Scientist: The target is a RES family NAD+ phosphorylase from Verrucomicrobiales, and the binder is a 66-residue minibinder.
Target sequence: MASTKERPAYRLVARRWASSAFSGEGARLYGGRWNSPGRPLVYLSSARSLCALEMLVHLTTPGSRRKQYASFAIDLPEEAIAPLPDSLPADWQQEPPVASTMRMGDQWFDAASSLALEVPSAIVPEESNYLLNPQHPDFAKLEIAPFRDFRFDERL
Starting binder sequence: MINMSKKTRKKVLKILLEIAKELQKESYKTGNSEIYKIFLSLIDEIFEVFSEEDPEHYPLLDAAIY

Predicted structure:
């Protein structure tokens, strides 16, 4: 077993907010699929393309897809990533998100048992997103490289 | 909307964010996907129109997309 193995994780934010990309402020204020308001956690995707798709499905206005974005890549130690429990609520992919998946992320965050939690993507469930806890002691050990400029392809 | 004064833009943004929060809350309370779609549309419009001038609207869009 390779204890030093890492998995890449990606985050995309509007360029203007690159300096706060890992603050968790959005999730803290408004919640998300895997958390209720009150906890400053950060959502990541397992692939840069998945990260772009997760944002793209919500960018329906004429101008929001044309904006400048900042793309981050980090390497998560595999031992820092907790797996999801064996079963998911039957309605975990619904819109609006459901309280049961929010409770799962809340409980994980409160326990502070791992730096990251692997969750399925609601859009491409065969692929993973991650929750990241910036308040976990191991967060300070992460190296976050400078972001790269990102723009959606004009055909999209 | 782009000719609004900076002061007026901040007031309008604050109102729109409160409406978005109420829509999100109602959608969760009722499980109503159509209310949720209106919420998502509103936060994307806020992002389009106000992202250049107000750093506080980003957290709402960021929270909604996963």
């Amino acid at each position: 077993m390779a204890s030093t193995k890492e998995r890449p994780a990606y985050r995309l934010v509007a360029r203007r907010w690159a300096s706060s990309a890992f603050s968790g402020e959005g999730a803290r204020l408004y919640g998300g699929r895997w958390n209720s308001p009150g906890r400053p956690l950060v959502y990541l995707s397992s692939a840069r393309s998945l990260c772009a798709l997760e944002m793209l499905v919500h960018l329906t206005t004429p101008g929001s897809r044309r904006k400048q974005y900042a793309s981050f890549a980090i390497d998560l130690p595999e031992e820092a990533i907790a797996p999801l429990p064996d079963s998911l609520p039957a309605d975990w992919q619904q819109e609006p998100p459901v309280a049961s998946t929010m409770r799962m992320g809340d409980q994980w965050f409160d326990a502070a048992s791992s730096l990251a939690l692997e969750v399925p993507s609601a859009i491409v469930p065969e692929e993973s997103n991650y929750l990241l806890n910036p308040q976990h002691p191991d967060f300070a050990k992460l190296e976050i490289a400078p972001f790269r400029d990102f723009r959606f392809d004009e055909r999209l | 909307m782009i000719n609004m004064s900076k002061k007026t833009r901040k007031k309008v943004l604050k109102i729109l964010l409160e409406i978005a929060k109420e829509l999100q809350k109602e959608s969760y309370k009722t499980g109503n996907s159509e209310i949720y779609k209106i919420f998502l549309s509103l936060i994307d419009e806020i992002f389009e129109v106000f992202s250049e001038e107000d750093p506080e609207h980003y957290p709402l869009l960021d929270a909604a997309i996963y």

Colleague: Every structure and every binding outcome here is computed, not measured, and any of them could be wrong.

Scientist: The first mutant pairs L40R with E52K. Leu40, on the binder's helix 2, packs against the target's His58. Glu52, in the loop that follows, only just reaches the target's Arg16 and Lys67. If these were the only differences from the current lead, would binding stay the same?

Colleague: No, it is predicted to decrease, so the starting design remains the current lead. Arg40 still rests on His58, while Lys52 now lies against Arg16 and its backbone hydrogen-bonds to that residue. Elsewhere, the binder's Phe47 loses Leu59 and Glu48 loses its contacts with Thr61. A likely factor is that Lys52 puts positive charge beside Arg16 and Lys67, but the pair can't be split.

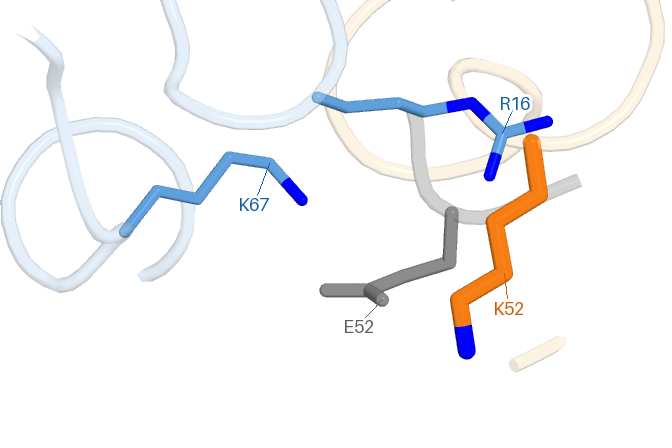
Close-up of E52K, with the old side chain in gray, the new one in orange and the target's Arg16 and Lys67 in blue. The close-ups each come from a single predicted structure, whose polar contacts are dashed; the text goes by what most predictions agree on, which may be fewer bonds.

Scientist: Next is L60D alone. Leu60 is on helix 3 and packs on the target's Tyr30. Does the substitution compromise binding relative to the current lead?

Colleague: Yes, the prediction is that it does, and the lead is unchanged. Asp60 gains a salt bridge with the target's Arg11 but gives up Tyr30, which the neighboring Leu61 now touches instead. Contacts with Pro96, Pro97 and Leu59 also drop away elsewhere. My inference is that one new charge pair doesn't repay the loss of a nonpolar side chain beside an aromatic ring.

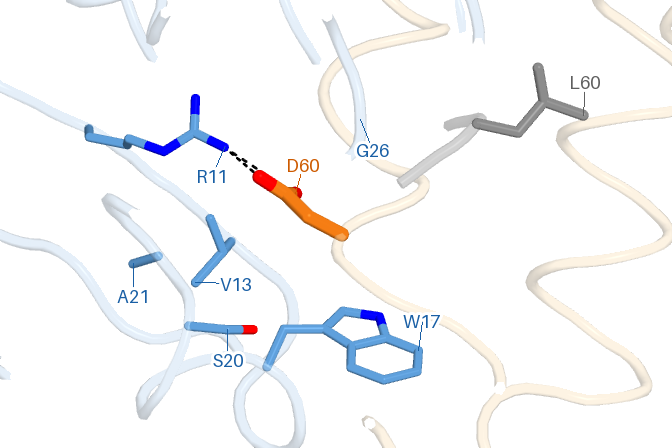
Close-up of L60D, with the old binder laid onto the new pose and the target's Arg11, Val13, Trp17, Ser20, Ala21 and Gly26 drawn.

Scientist: Now F47L with L60I. Phe47, on helix 2, touches the target's Ala14, Leu59, Ser64, Lys67 and Tyr69, and Leu60 still packs on Tyr30. Would ordering this mutant give me a better binder than I have now?

Colleague: No, a worse binder is expected, so neither substitution is kept. Ile60 holds on to Tyr30, but Leu47 loses all five of Phe47's partners and touches only Trp17. The smaller, non-aromatic side chain probably fills that site poorly. Still, the two changes come together, so that remains a suspicion.

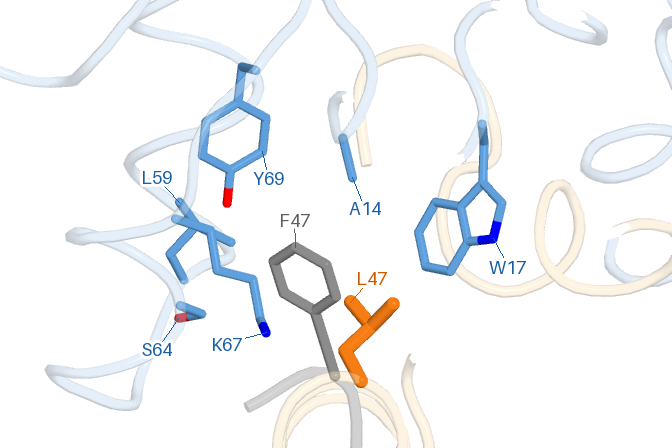
Close-up of F47L, with the target's Ala14, Trp17, Leu59, Ser64, Lys67 and Tyr69 drawn.

Scientist: Position 47 again, this time F47K, along with S51D. Phe47 has the same five partners. Ser51, in the loop after helix 2, packs on the target's Trp17 and hydrogen-bonds to Lys67. Following these substitutions, how does the binder compare with the current lead?

Colleague: It is predicted to bind worse, and the lead stands. Asp51 does well on paper, with salt bridges to both Arg16 and Lys67. Lys47, however, keeps only a backbone hydrogen bond to Lys67, and its side chain has no listed contact. A positive charge near the target's own lysine, in place of an aromatic ring, is a plausible cause, though the pair doesn't prove it.

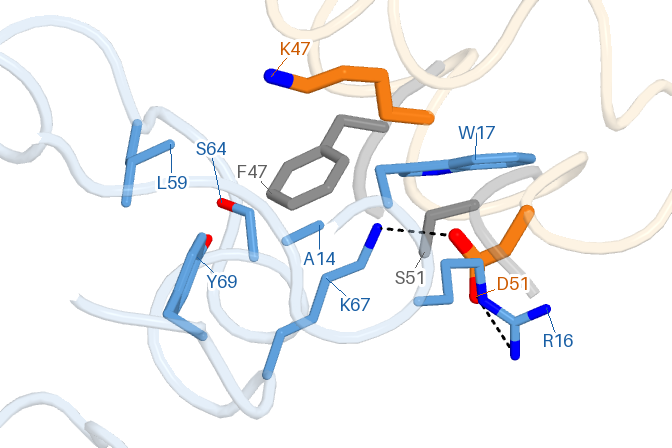
Close-up of F47K and S51D, with the target's Ala14, Arg16, Trp17, Leu59, Ser64, Lys67 and Tyr69 drawn.

Scientist: H57I is a single change on helix 3, where His57 only grazes the target's Trp17. Does this mutant lose or gain affinity relative to the current lead?

Colleague: Neither, according to the model: it comes out about the same and isn't carried forward. Ile57 has no steady contact with the target. Nearby, Pro59 picks up Leu29 while Phe47 loses Leu59. Since His57 contributes so little contact, there is probably little to lose by replacing it.

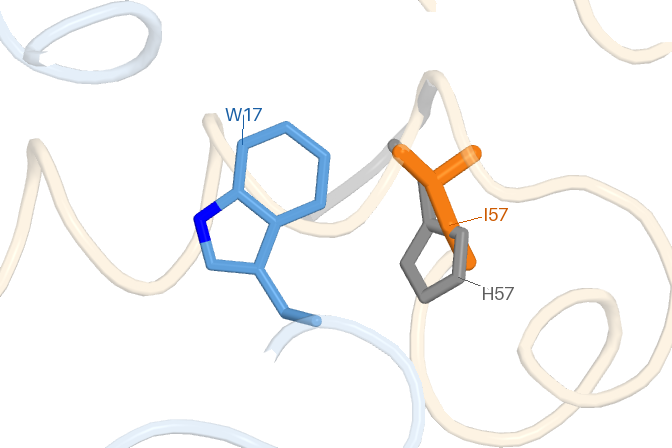
Close-up of H57I, with the target's Trp17 drawn.

Scientist: Then N32D, in the loop between helices 1 and 2. Asn32 comes near the target's Pro96 but hardly makes contact. Would this be a step backward?

Colleague: No, a step forward is predicted, and N32D becomes part of the current lead. Asp32 sits as loosely by Pro96 as Asn32 did. The modelled gains are elsewhere: Ser51 packs on Lys67, and Tyr58's side chain hydrogen-bonds to the backbone of Ala14. Nothing in the contacts links those to residue 32, so the improvement is unexplained.

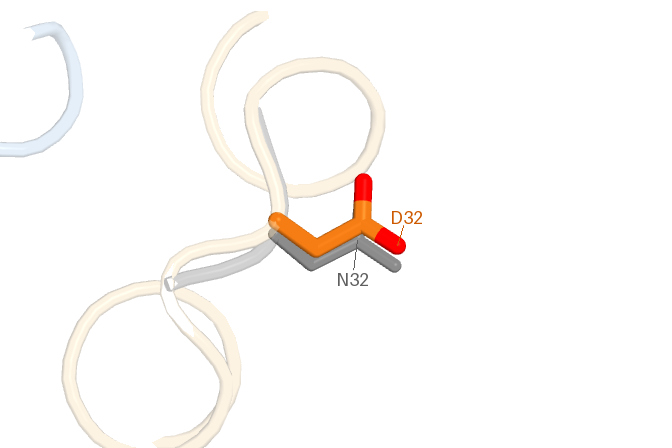
Close-up of N32D, where no target residue is close enough to be drawn.

Scientist: On that new lead, take F47D with I65S. Phe47 still has its five partners, and Ile65, near the end of helix 3, packs on the target's Glu54, Met55 and His58. Would binding remain the same?

Colleague: No, a large decrease is predicted, so the lead keeps Phe47 and Ile65. Asp47 forms salt bridges with Arg16 and Lys67 and a hydrogen bond with Trp17. Ser65 hydrogen-bonds to the backbone of Glu54 and keeps His58, but loses Met55. The whole binder also shifts on the target. Two nonpolar side chains give way to small polar ones, which probably weakens the packing, but how the cost divides between them is unknown.

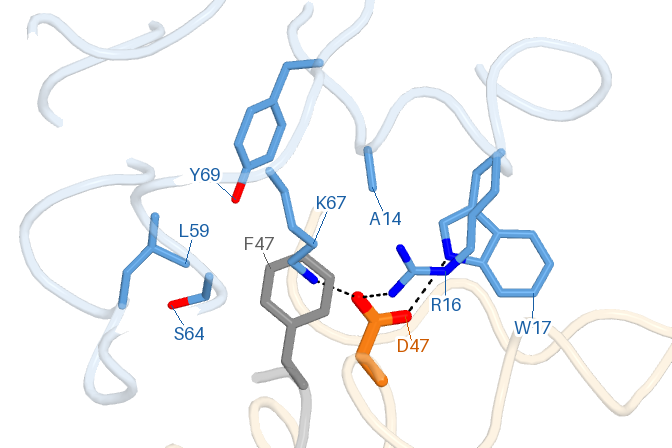
Close-up of F47D, with the target's Ala14, Arg16, Trp17, Leu59, Ser64, Lys67 and Tyr69 drawn.

Scientist: The next mutant combines E48D and P59F. Glu48, on helix 2, contacts the target's Thr61 and Gly63, with hydrogen bonds to both, and its backbone bonds to Lys67. Pro59, on helix 3, packs on Trp17, Glu25 and Tyr30. Does the pair compromise binding?

Colleague: No, it's a predicted improvement, and both substitutions join the current lead. Asp48 keeps everything except the hydrogen bond to Gly63's backbone. Phe59 leaves Trp17 but spreads over Ser20, Glu25, Gly26, Leu29 and Tyr30. Glu45 also gains Thr61, and Glu56 gains a hydrogen bond to Tyr30. The larger aromatic surface at 59 may well help, but no mutant separates it from E48D.

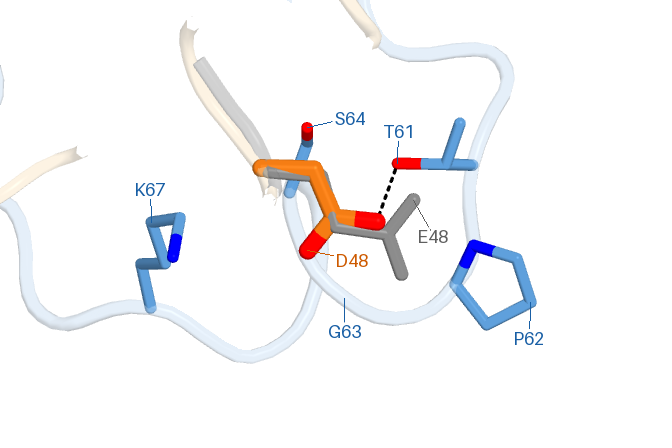
Close-up of E48D, with the target's Thr61, Pro62, Gly63, Ser64 and Lys67 drawn.

Scientist: What about F59L with E53M? Phe59 has the five partners you just listed, and Glu53, in the loop before helix 3, barely meets the target's Trp17. Would ordering this give me a better binder?

Colleague: No, an equivalent one is expected, so the lead doesn't change. Leu59 keeps Glu25 and Gly26 but loses Ser20, Leu29 and Tyr30, and Met53 touches Trp17 as faintly as Glu53 did. Leucine is still nonpolar, which may be enough at 59, unless Met53 is making up for a loss.

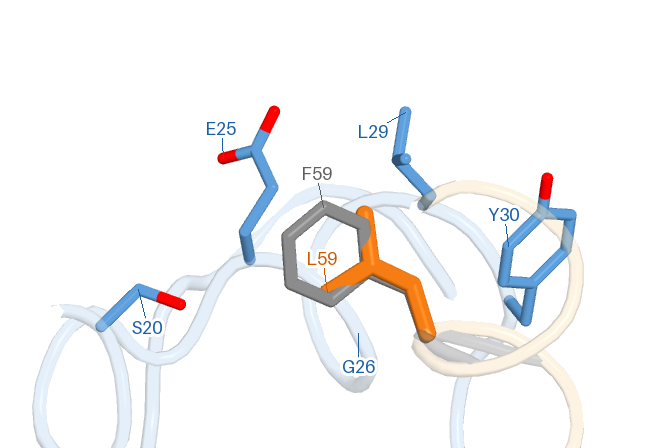
Close-up of F59L, with the target's Ser20, Glu25, Gly26, Leu29 and Tyr30 drawn.

Scientist: Now F47D by itself. Phe47 is still packed on Ala14, Leu59, Ser64, Lys67 and Tyr69. How does the binder compare with the current lead after this substitution?

Colleague: It is predicted to bind worse, and Phe47 stays. Asp47 makes a salt bridge with Lys67, and that is its only listed contact. With no second substitution here, the loss belongs to this change. The likely reason is that a small charged side chain can't replace the ring's nonpolar contacts, even with a lysine to pair with.

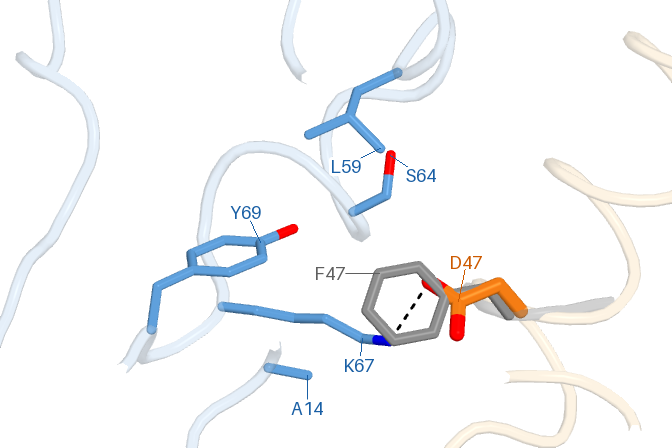
Close-up of F47D, with the target's Ala14, Leu59, Ser64, Lys67 and Tyr69 drawn.

Scientist: Next, E52S and A64S together. In this lead, Glu52 packs on the target's Arg16 and forms a salt bridge with it, while Ala64, on helix 3, barely brushes His58. Is affinity gained or lost?

Colleague: Neither, by the prediction, and the lead carries on unaltered. Ser52 gives up the salt bridge, but its backbone hydrogen-bonds to Trp17, a bond that Ser51's backbone makes in the lead. Ser64 touches His58 as lightly as before. The new backbone bonds, including one from Glu56 to Tyr30, may offset what is lost.

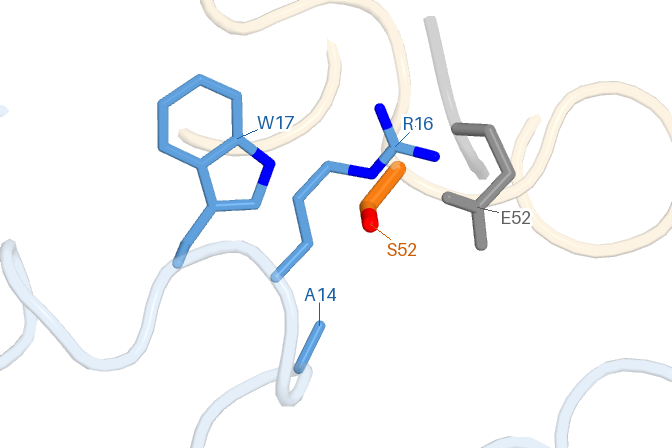
Close-up of E52S, with the old binder laid onto the new pose and the target's Ala14, Arg16 and Trp17 drawn.

Scientist: E52S returns, now with F47Y. Glu52 has its salt bridge to Arg16, and Phe47 its usual five partners. Would this be a step backward?

Colleague: No, more like standing still in the model, so neither change is adopted. Tyr47 loses Ala14 but keeps Leu59, Ser64, Lys67 and Tyr69, and adds a hydrogen bond to Tyr69. Ser52 again bonds to Trp17 through its backbone. Tyrosine probably works because it is still a large aromatic.

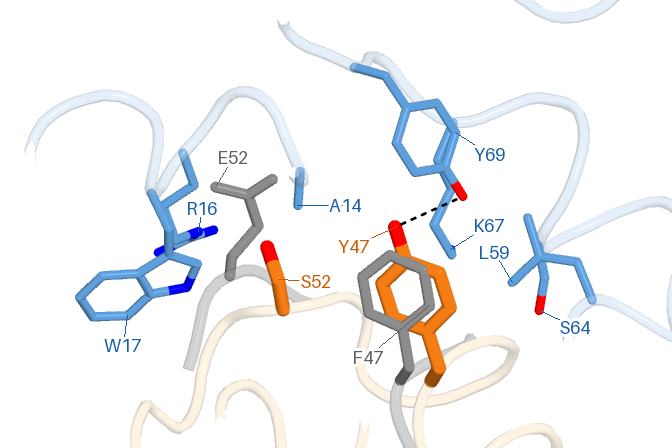
Close-up of F47Y and E52S, with the target's Ala14, Arg16, Trp17, Leu59, Ser64, Lys67 and Tyr69 drawn.

Scientist: L61N is a single change on helix 3. Leu61 only skims the target's His58. If that alone changes, does binding hold?

Colleague: No, it is predicted to decrease, and Leu61 stays in the lead. Asn61 has just a faint contact with Leu59. Further off, Glu45 loses Thr61, Ser51 loses its backbone bond to Trp17, and Tyr58 loses its hydrogen bond to Ala14's backbone. Residue 61 touches so little that its own contacts don't explain the drop.

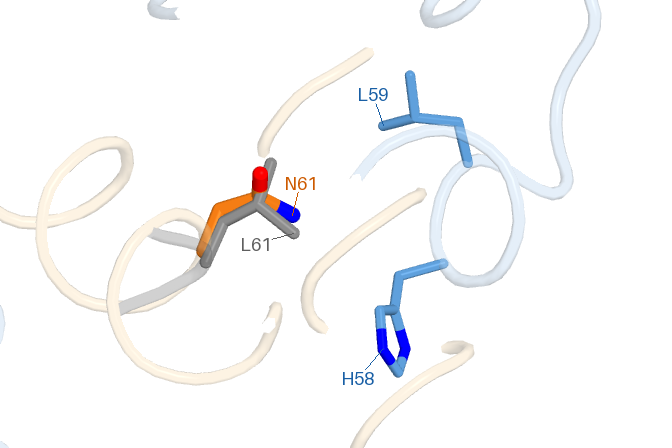
Close-up of L61N, with the target's His58 and Leu59 drawn.

Scientist: Then L40A with Y58E. Leu40 packs on the target's His58. Tyr58, on helix 3, packs on Val13, Ala14 and Trp17, and its side chain hydrogen-bonds to Ala14's backbone. Does this mutant compromise binding?

Colleague: Yes, by the prediction, and the lead remains in place. Ala40 is too short to keep a steady contact, and Glu58 retains only Trp17. Glu52's salt bridge to Arg16 goes as well. Swapping an aromatic for a charged side chain among nonpolar neighbors is a reasonable suspect, but L40A may share the blame.

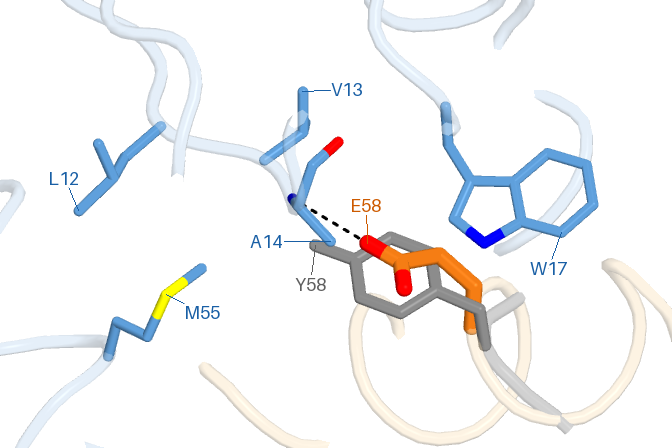
Close-up of Y58E, with the target's Leu12, Val13, Ala14, Trp17 and Met55 drawn.

Scientist: Position 58 once more: Y58L, with A64H. Tyr58 has the same contacts as before, and Ala64 barely reaches His58. Would ordering it give me a better binder?

Colleague: No, a far worse one is predicted, so both original residues stay. Leu58 keeps Trp17 but loses Val13, Ala14 and the hydrogen bond. His64 packs on Tyr30, and its backbone bonds to His58. Leucine is nonpolar but has neither a ring nor a polar group to replace tyrosine's, which may matter here. His64 could be responsible too.

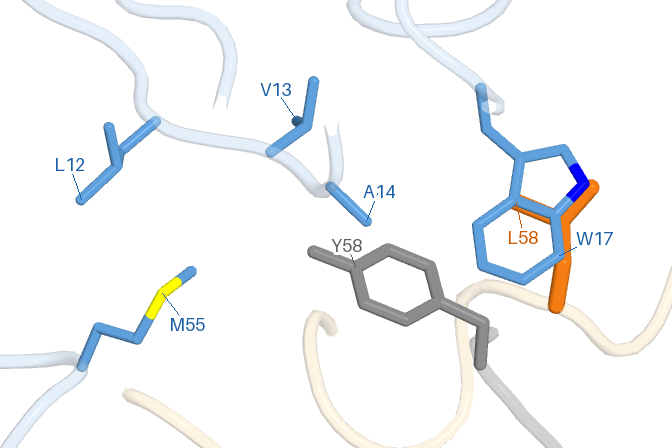
Close-up of Y58L, with the target's Leu12, Val13, Ala14, Trp17 and Met55 drawn.

Scientist: And F47Y without a partner? Phe47 still touches Ala14, Leu59, Ser64, Lys67 and Tyr69. How does that mutant compare with the current lead?

Colleague: It is expected to bind comparably, and the lead keeps phenylalanine. Tyr47 holds all five partners and adds a hydrogen bond to Tyr69. Against that, Glu45 loses Thr61 and Ser51 loses its backbone bond to Trp17. The shared aromatic ring probably accounts for the close match.

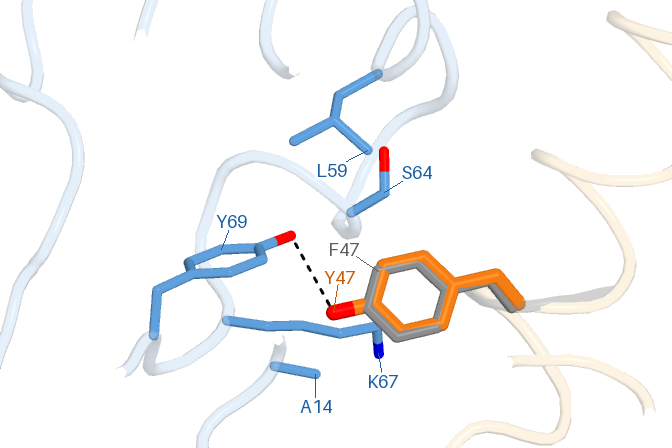
Close-up of F47Y, with the target's Ala14, Leu59, Ser64, Lys67 and Tyr69 drawn.

Scientist: E18K reverses a charge on helix 1, where Glu18 has no steady contact with the target. Does it gain or lose affinity?

Colleague: Neither gain nor loss is predicted, and the substitution isn't taken up. Lys18 doesn't touch the target either, which probably explains why even a reversed charge has so little effect.

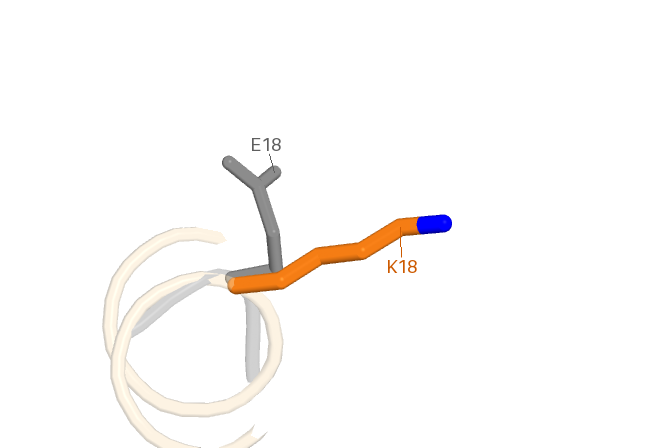
Close-up of E18K, where no target residue is close enough to be drawn.

Scientist: Now E56Q with Y66F. Glu56, on helix 3, packs on the target's Tyr30 and hydrogen-bonds to it. Tyr66, the last residue, packs on Tyr43, Glu54 and Asn129, and its backbone bonds to Arg33. Would this be a step backward?

Colleague: No, the model has it standing still, and the lead is unchanged. Gln56 keeps the hydrogen bond to Tyr30. Phe66 keeps all of Tyr66's contacts and adds Leu44. Both replacements are close in size to the originals, which is probably why little changes.

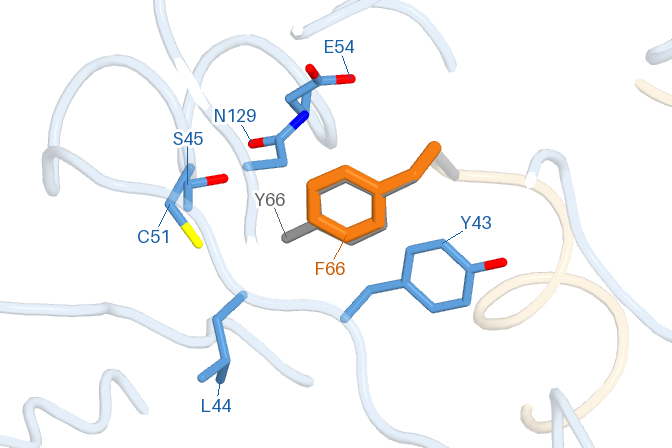
Close-up of Y66F, with the target's Tyr43, Leu44, Ser45, Cys51, Glu54 and Asn129 drawn.

Scientist: P55K and I65F come as a pair. Pro55, at the start of helix 3, packs on the target's Trp17. Ile65 packs on Glu54, Met55 and His58, with a backbone bond to His58. Would binding remain the same?

Colleague: No, a decrease is predicted, so neither is carried forward. Lys55 stays on Trp17 and adds a hydrogen bond to Ser20. Phe65 keeps Met55, His58 and the backbone bond, and trades Glu54 for Leu59. Glu56 no longer packs on Tyr30. The bulkier ring may suit the site less well than isoleucine, but the contacts don't settle it.

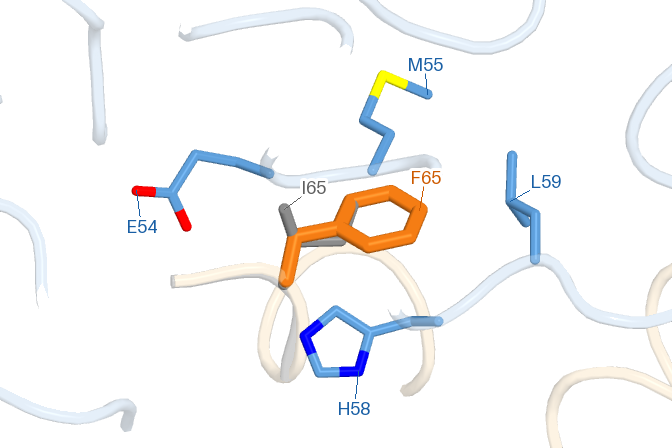
Close-up of I65F, with the target's Glu54, Met55, His58 and Leu59 drawn.

Scientist: So which design is best overall?

Colleague: The start plus N32D, E48D and P59F. It is predicted to bind far better than the starting design.
Final binder sequence: MINMSKKTRKKVLKILLEIAKELQKESYKTGDSEIYKIFLSLIDEIFDVFSEEDPEHYFLLDAAIY

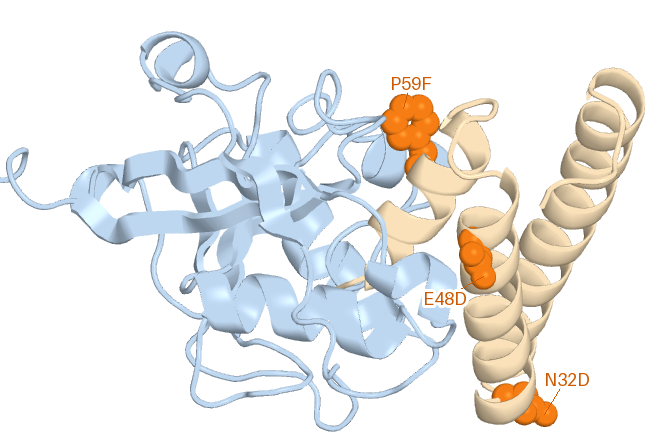
The whole final complex, with the target in pale blue, the binder in pale orange and the side chains that differ from the start as orange spheres.

Scientist: What does this target want from a binder?

Colleague: The predictions favor a large aromatic at 47, set among Ala14, Leu59, Ser64, Lys67 and Tyr69. Phenylalanine and tyrosine match there, aspartate alone costs binding, and leucine and lysine appear only in weaker pairs. Tyrosine looks best at 58, beside Val13, Ala14 and Trp17, though both of its replacements were tested with a second change.

Around Tyr30, keep leucine at 60, where aspartate alone is worse, and a broad nonpolar residue at 59. Phenylalanine arrives there in an improved pair, and leucine holds level in another. Isoleucine at 65 and leucine at 40 seem worth keeping, again on paired evidence. Leucine at 61 matters too, for reasons the contacts don't show.

An acid at 48 suits Thr61, and aspartate works there. Asp32 helps without a visible cause. Positions 18 and 57 tolerate change, and serine at 52 is accepted in two pairs despite losing the salt bridge to Arg16.

Above all, avoid giving up nonpolar or aromatic packing for a new charge. At 47 and 60, aspartate finds a salt bridge and is still predicted to bind worse.